# Nanobody variants against an ABM domain-containing protein

The target is an ABM domain-containing protein: MSEVAVVALIVAKPGAEAKLLEQLEGIVGPTRSEEGALQYDLHRDLQEPRRFIFIERWASEAALAAHARSAHIDAYKRAAADWIESSEIRVASKVA

The starting nanobody, numbered sequentially along its chain, is: EVQLVESGGGLVQPGGSLTLSCAASGFTVGTEHSAWYRQAPGKKRELVAGIDSDGDTEYMDSVKGRFTISRDNAKNSVYLQMNSLRAEDTAVYYCATLTGIGFWLTSVWGQGTLVTVSS

Predicted starting complex, target first:
């Protein structure tokens, strides 16, 4: 299985930026401790303060799948759903 | 609704063969990562075989050469061919596919199908 990259863009509802950010920050540590988590970095869009960006690398698609079903992600989904306006997730293989 | 349904489990003698099927509805398995897991009584669920978006496969060491994972996009299904079965292969087998649902990238799981290998 080849390494995969993930770019996830998550937009907070207006006024929910701080609440969403708190939830997103909370999953960084636990996620970095997962087997196969090579990079997991949270960013805020410089032009749109309501948009947050994860830049991620995973050792395999299997590692990414295990992450998606982890307890800390499951808890995050329940806690954060009301604060999210939209999201976009791209999973990619490295070309160069 | 989004669903995976396993079938093909049953009782088989050592050395026998079974084909497990996993049919998806409400979403397309397409090029999504899919896998078979198993859980024996008192044990943690473990990855048995995976097939990635490019069709590359991986297997746990104890099933290499005996099990084959495959995907049929026309039938929206994932399969596990199990040959040369051993008592240690006894478990509930689950299929899982990684797909987008709502705001999330999510593993969709089936309900499981029991495989019992005994004489």
């Amino acid at each position: 299985m080849s390494e995969v990259a993930v770019v996830a863009l998550i937009v907070a509802k207006p006024g929910a930026e701080a609440k969403l950010l708190e939830q997103l920050e909370g999953i960084v540590g636990p996620t970095r401790s997962e087997e196969g988590a090579l990079q997991y970095d949270l960013h805020r869009d410089l032009q749109e303060p309501r948009r947050f960006i994860f830049i991620e690398r995973w050792a395999s698609e299997a590692a990414l799948a295990a992450h998606a079903r982890s307890a800390h992600i499951d808890a995050y989904k329940r806690a954060a759903a009301d604060w999210i306006e939209s999201s976009e997730i791209r999973v990619a293989s490295k070309v160069a | 609704e989004v669903q995976l349904v396993e079938s093909g489990g049953g009782l088989v003698q050592p050395g026998g063969s079974l084909t497990l099927s996993c049919a998806a509805s409400g979403f397309t398995v397409g090029t999504e990562h899919s896998a078979w897991y198993r859980q024996a009584p008192g044990k943690k669920r473990e990855l048995v075989a995976g097939i990635d978006s490019d069709g590359d496969t991986e297997y746990m060491d104890s099933v290499k050469g005996r099990f084959t994972i495959s995907r049929d996009n026309a039938k929206n299904s994932v399969y596990l061919q199990m040959n040369s079965l051993r008592a240690e292969d006894t478990a509930v087998y689950y299929c899982a596919t990684l797909t987008g649902i709502g705001f999330w990238l999510t593993s969709v799981w089936g309900q499981g199908t029991l495989v019992t290998v005994s004489s």

Nothing here was measured, and all structures and effects on binding are computed predictions.

Variant 1. Applied to the starting design, our first incumbent, Thr106Ser is predicted to disfavor binding. Thr106, in the binder's CDR3 loop, hydrogen-bonds to target Lys77. Serine keeps the hydroxyl but lacks the methyl group, which may help orient it. The variant cannot be placed reliably on the target, so that explanation is tentative. Threonine stays.

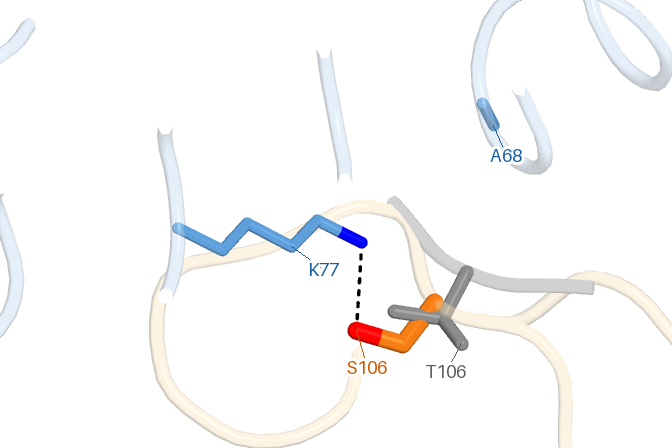
Thr106Ser beside target Ala68 and Lys77, with the old side chain gray, the new one orange and target residues blue. These views use one predicted model apiece and draw its polar contacts as dashes; the text counts only contacts that most of the models share.

Variant 2. The binder is changed by Leu105Ile, and predicted binding suffers. In CDR3, Leu105 rests against target Leu64. Isoleucine is just as greasy but branches closer to the backbone, so shape may matter here, although there is no trustworthy model of its contacts. Leucine is kept.

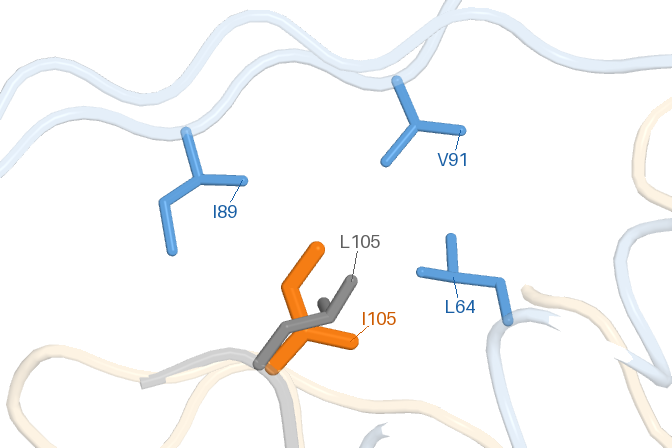
Leu105Ile with target Leu64, Ile89 and Val91.

Variant 3. Asp52Arg, Trp104Asp and Thr106Tyr together appear to impair predicted binding severely. In the incumbent, Asp52 of CDR2 lies against the similarly charged target Glu61, while Trp104 of CDR3 covers target Tyr76, Lys77, Ala81 and Ile84. Putting a small acid on that largely nonpolar patch is a plausible cost, as is disturbing the Thr106 hydrogen bond. With no dependable structure the effects cannot be separated, and all three mutations are dropped.

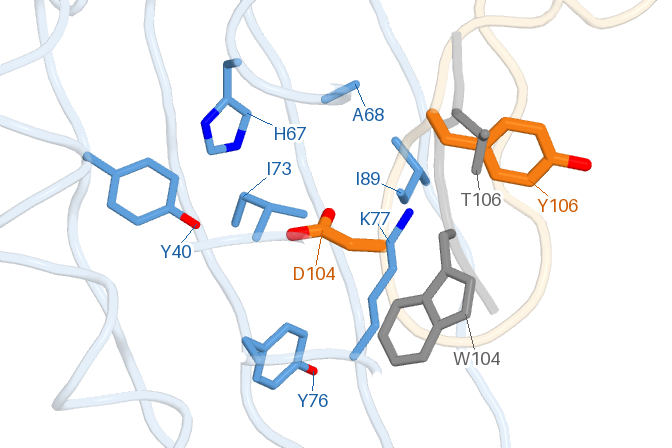
Trp104Asp and Thr106Tyr among target residues including Ala68, Ile73, Tyr76 and Lys77.

Variant 4. Applied to the incumbent, His33Tyr strongly favors binding in the model. This CDR1 histidine contacts target Glu61 and Ala62. Tyrosine keeps both and also reaches target Met1 and Ala65, suggesting that the longer aromatic side chain covers the helix surface more fully. Framework Trp109 loses its contact with target Arg69, but the variant still becomes the incumbent.

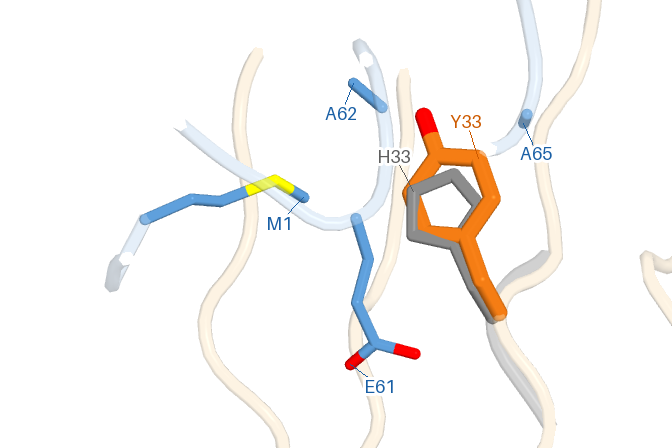
His33Tyr with target Met1, Glu61, Ala62 and Ala65.

Variant 5. The binder is changed by Leu105Met, and what follows is weaker predicted binding. In the current incumbent, Leu105 touches target Leu64 and Ile89 and makes a backbone hydrogen bond to target Lys77. Methionine preserves that bond and the Ile89 contact but loses Leu64. Its unbranched chain probably fills the space between helix and strand less well, and leucine stays.

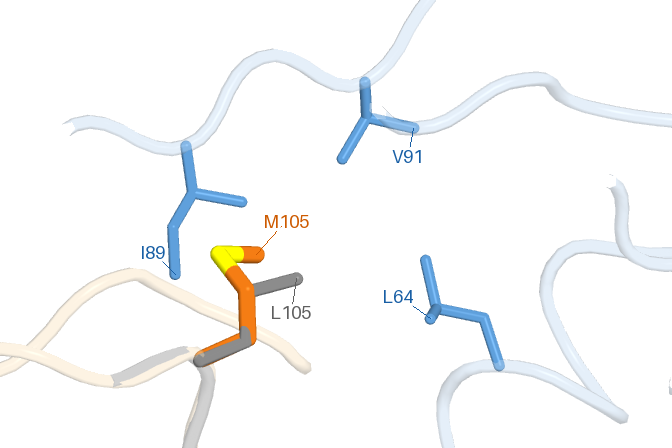
Leu105Met with target Leu64, Ile89 and Val91.

Variant 6. Tyr33Arg, Trp104Arg and Thr106Ser appear to weaken modelled binding greatly. Two aromatic residues, each lying against four target residues, become flexible cations, while Thr106, which only grazes target Lys77 in this incumbent, loses its methyl. Lost ring packing is a reasonable guess at the cause, but the variant's position on the target is uncertain. None of the mutations is kept.

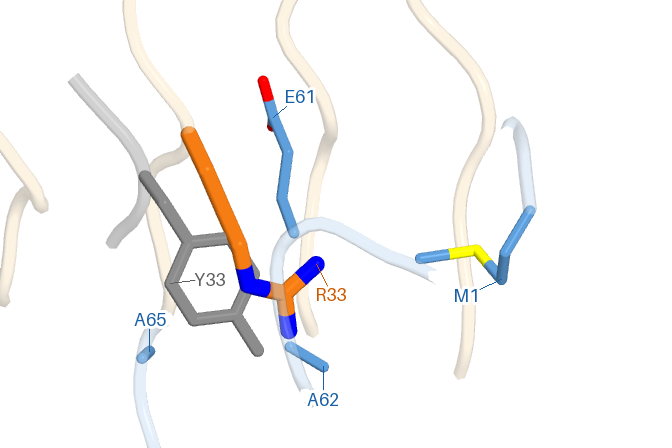
Tyr33Arg with target Met1, Glu61, Ala62 and Ala65.

Variant 7. Made alone in the incumbent, Trp104Met is predicted to disfavor binding sharply. Tryptophan lays a broad ring system against target Tyr76, Lys77, Ala81 and Ile84, whereas the methionine variant gives no reliable arrangement. Since methionine is also nonpolar, the patch seems to need more than hydrophobicity, perhaps a flat, rigid face. The incumbent stands.

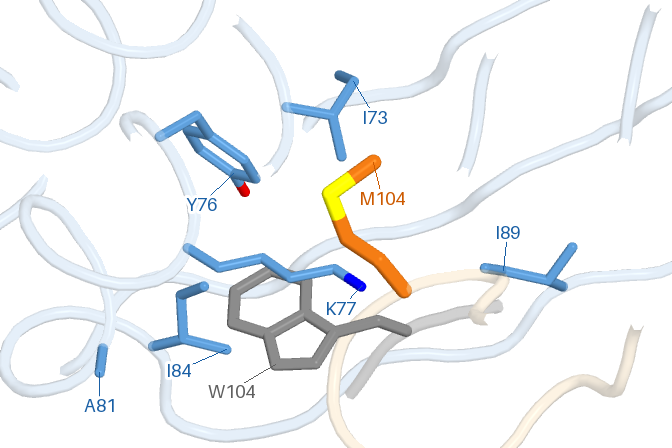
Trp104Met with target residues including Tyr76, Lys77, Ala81 and Ile84.

Variant 8. The binder is changed by Thr28Ser, Trp104Phe and Ser107Glu, and predicted binding is enhanced. Position 28 in CDR1 has no persistent target contact before or after. Phe104 keeps all of tryptophan's partners, so a single ring seems sufficient. In CDR3, Ser107 only brushes target Ala65 and Arg69, while Glu107 lies against both and forms a salt bridge with the arginine. That charge pair is an attractive explanation, though it is not tested alone. All three mutations enter the incumbent.

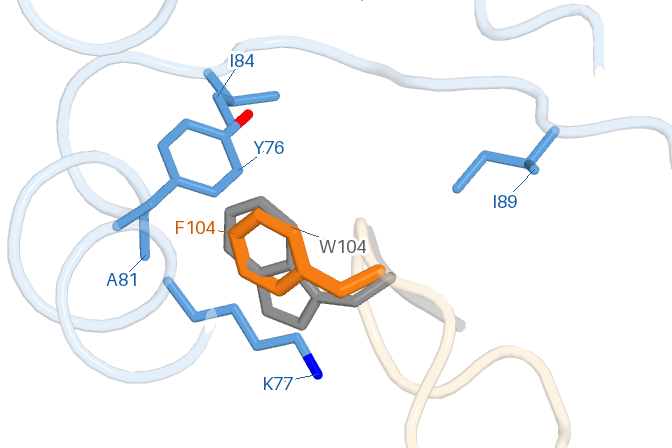
Trp104Phe with target Tyr76, Lys77, Ala81, Ile84 and Ile89.

Variant 9. Asp54Gly appears to have essentially no effect on predicted binding. This CDR2 aspartate makes only glancing contact with target Ser93, and glycine makes no lasting contact at all. The side chain probably contributes little to the interface. The incumbent is unchanged.

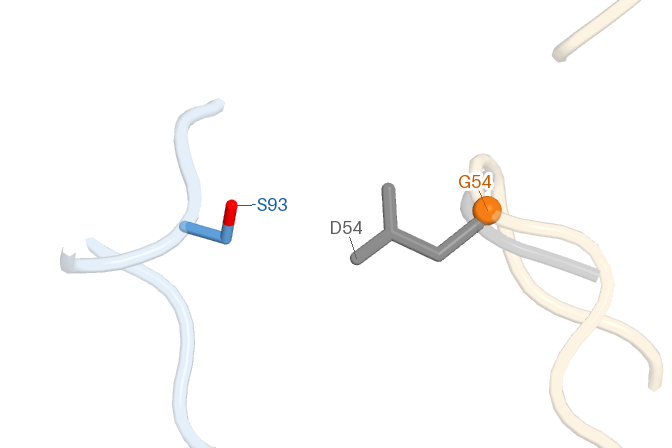
Asp54Gly with target Ser93.

Variant 10. Applied to the incumbent, Leu105Phe strongly disfavors computed binding. Phenylalanine retains the contact with target Leu64 and the backbone hydrogen bond to Lys77, but exchanges target Ile89 for Val91. That exchange alone hardly explains so large a loss; the rigid ring may fit poorly in a space that suits leucine. The mutation is discarded.

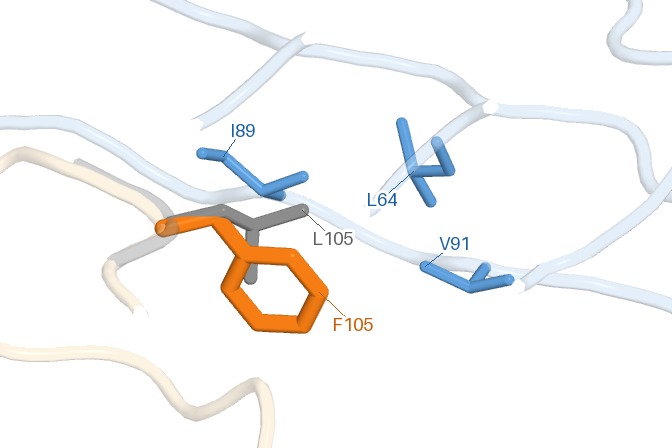
Leu105Phe with target Leu64, Ile89 and Val91.

Variant 11. The binder receives Asp52Asn, Gly102Arg and Glu107Ala, and the predicted result is impaired binding. Asn52 removes a like-charge pairing with target Glu61 but also stops packing against it, keeping only target Met1. Arg102 in CDR3 merely skims target Ala81 and Ser87. Ala107 gives up the salt bridge to target Arg69, although binder Trp109 regains contact there. Losing the bridge may be the main cost, but the other mutations could contribute. None carries forward.

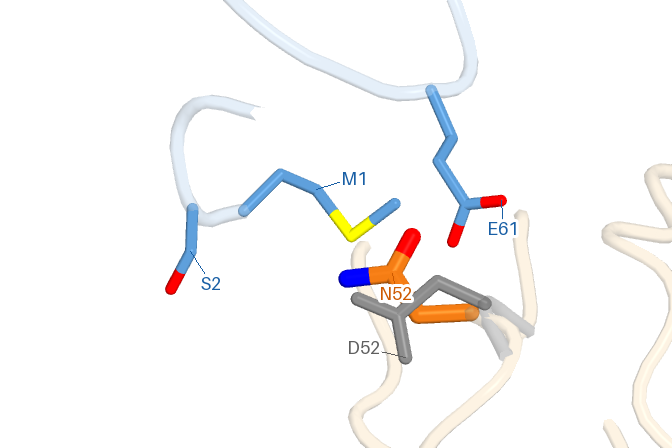
Asp52Asn with target Met1, Ser2 and Glu61.

Variant 12. Asp54Gln appears to improve predicted binding. Where aspartate grazes target Ser93, glutamine lightly touches target Ser2 and Glu61 as well. Such faint contacts do not clearly account for the gain. Removing negative charge near Glu61 might help, but glycine does that too without benefit, so glutamine's reach or polar amide may also matter. This variant becomes the incumbent.

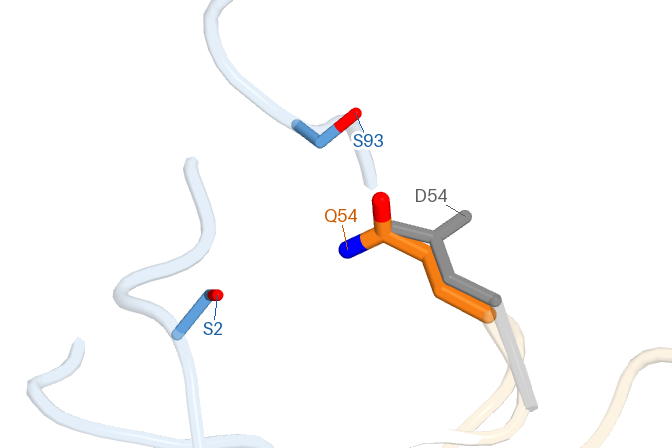
Asp54Gln with target Ser2 and Ser93.

Variant 13. Applied together, Leu98Tyr, Leu105Tyr and Glu107Asp are predicted to disfavor binding heavily. In CDR3, Leu98 sits against target Leu64 and Ala65, whereas Tyr98 shifts to Ala65 and Arg69. Tyr105 meets target Leu64, Ala68 and Val91 but loses Ile89 and the backbone bond to Lys77, and the shorter Asp107 forms no salt bridge. Binder Asp56 gains contact with target Met1, but Phe104 parts from target Ala81 and Thr106 loses its hydrogen bond. The two bulky rings may be displacing the loop. The incumbent is retained.

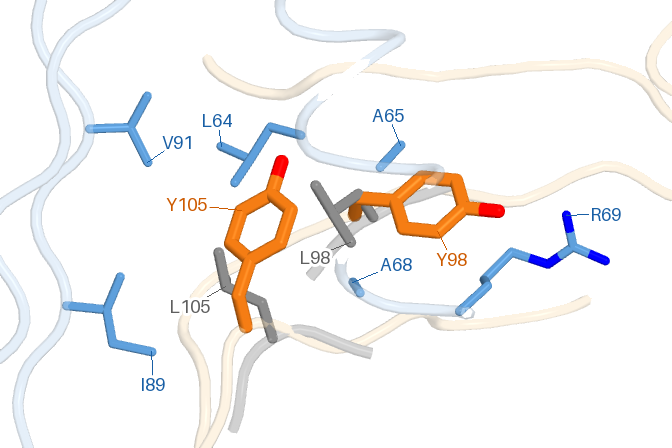
Leu105Tyr and Leu98Tyr with target Leu64, Ala65, Ala68, Arg69, Ile89 and Val91.

Variant 14. The binder is changed by Ser53Asp, and a large loss of predicted binding follows. Ser53 in CDR2 holds target Glu61 through both backbone and side-chain hydrogen bonds. Aspartate loses both and sets a negative charge beside the glutamate, while neighboring binder Asp52 also stops packing there. Repulsion in place of hydrogen bonding is the likely cause, and serine stays.

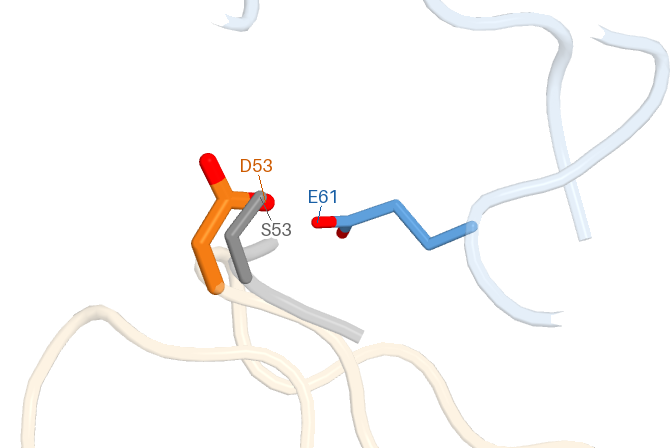
Ser53Asp with target Glu61.

Variant 15. Ile51Leu, Leu98Asp and Phe104Tyr appear to impair modelled binding severely. Ile51 in CDR2 scarcely reaches target Met1, but the other two positions pack directly on the target. Asp98 would bring charge to target Leu64 and Ala65, and Tyr104 would add a hydroxyl to a mostly nonpolar patch. Either could be costly, and the modelled complex is too uncertain to decide. All three are set aside.

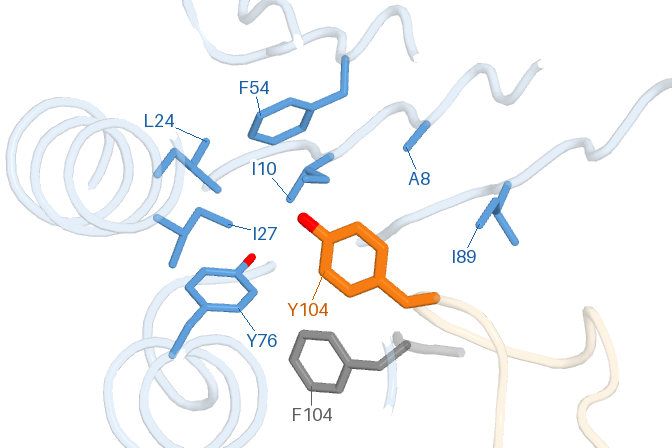
Phe104Tyr with target residues including Phe54, Tyr76 and Ile89.

Variant 16. Applied to the incumbent, Gly100Arg is predicted to be roughly binding-neutral. This CDR3 glycine has no stable target contact, while arginine hydrogen-bonds to both the backbone and side chain of target Ser87. New bonds need not bring a net gain, and here they may only repay the cost of ordering and partly dehydrating a long, charged side chain. Glycine remains.

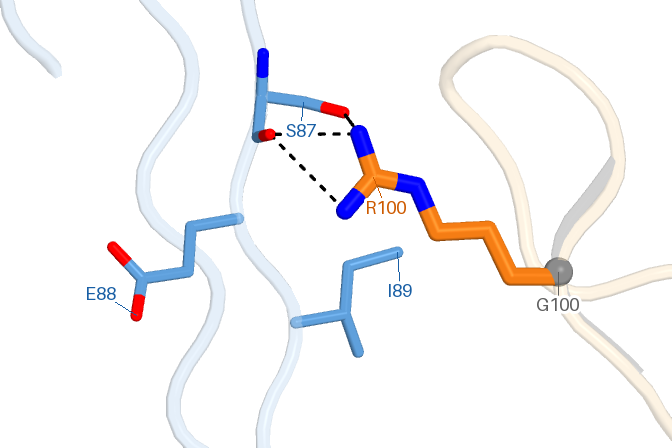
Gly100Arg with target Ser87, Glu88 and Ile89.

Variant 17. The binder is changed by Asp56Ser, with no appreciable effect on computed binding. Asp56 in CDR2 brushes target Met1 and Ser2, and serine brushes Met1 alone. Little seems to depend on this peripheral contact, and the mutation is not adopted.

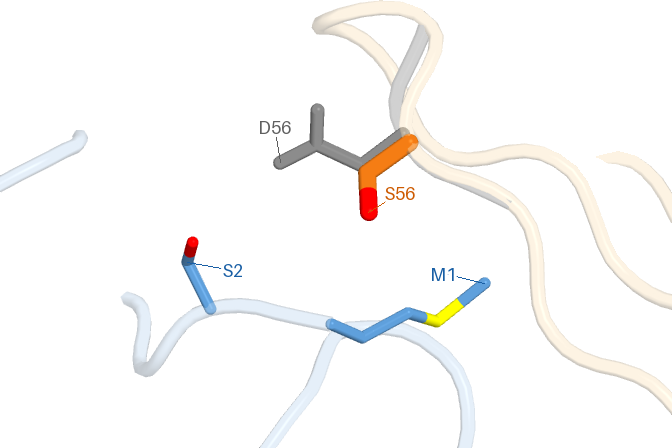
Asp56Ser with target Met1 and Ser2.

Variant 18. Glu32Phe, Gln54Arg and Thr106Asp appear to impair predicted binding. Position 32 in CDR1, previously without a steady partner, now rests on target Val91. Arg54 hydrogen-bonds to the backbone of target Ser2, and Asp106 replaces the hydrogen bond to target Lys77 with a salt bridge. Binder Tyr33 also gains a backbone hydrogen bond to target Glu61. These contacts look helpful and do not explain the outcome, though burying charges or straining a loop could offset them. The incumbent stays.

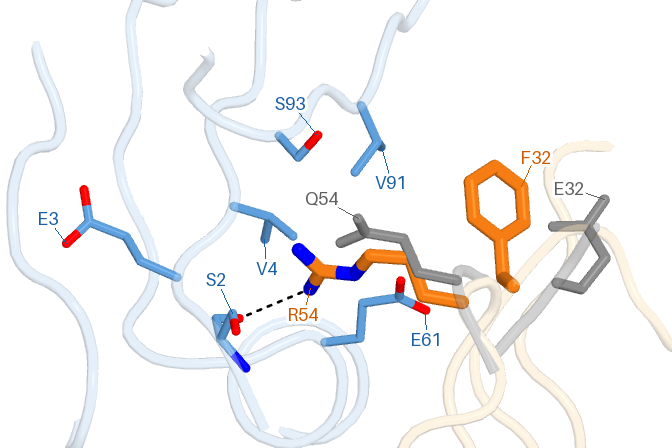
Gln54Arg and Glu32Phe with target residues including Ser2, Glu61, Val91 and Ser93.

The best design overall is variant 12, which carries Thr28Ser, His33Tyr, Asp54Gln, Trp104Phe and Ser107Glu. It is predicted to bind far better than the starting nanobody, and its interface is modelled with confidence.

Its sequence is: EVQLVESGGGLVQPGGSLTLSCAASGFSVGTEYSAWYRQAPGKKRELVAGIDSQGDTEYMDSVKGRFTISRDNAKNSVYLQMNSLRAEDTAVYYCATLTGIGFFLTEVWGQGTLVTVSS

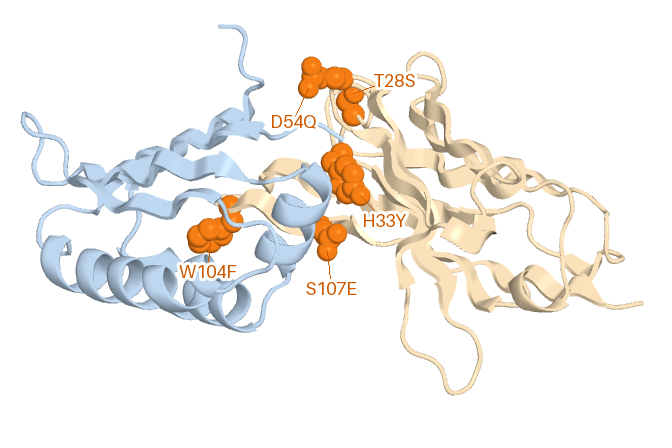
The final complex, with the target pale blue, the binder pale orange and side chains that differ from the start as orange spheres.

Against this target, the predictions favor two aromatic anchors on the binder. One is tyrosine at 33, spanning target Met1, Glu61, Ala62 and Ala65. The other is phenylalanine or tryptophan at 104, against target Tyr76, Lys77, Ala81 and Ile84. Position 105, between target Leu64 and Ile89, prefers leucine to isoleucine, methionine or phenylalanine. Binder Leu98 adds nonpolar packing, though it is only varied alongside other mutations.

The favored polar contacts pair binder Ser53 with target Glu61, Thr106 with target Lys77 and, on the evidence of combined mutations, Glu107 with target Arg69. Glutamine is preferred at binder position 54, for uncertain reasons. Binder Phe103 lies along target residues 84 to 87, Tyr37 meets target Arg69 and Glu58 meets target Met1, but none of these three is tested by mutation.

The predictions argue against an acid at binder position 53, a nonaromatic residue at 104 and a ring at 105, and less directly against charge at 33 or 98. They give little reward to extra contacts for their own sake, favoring side chains whose shape and charge suit the surface they meet.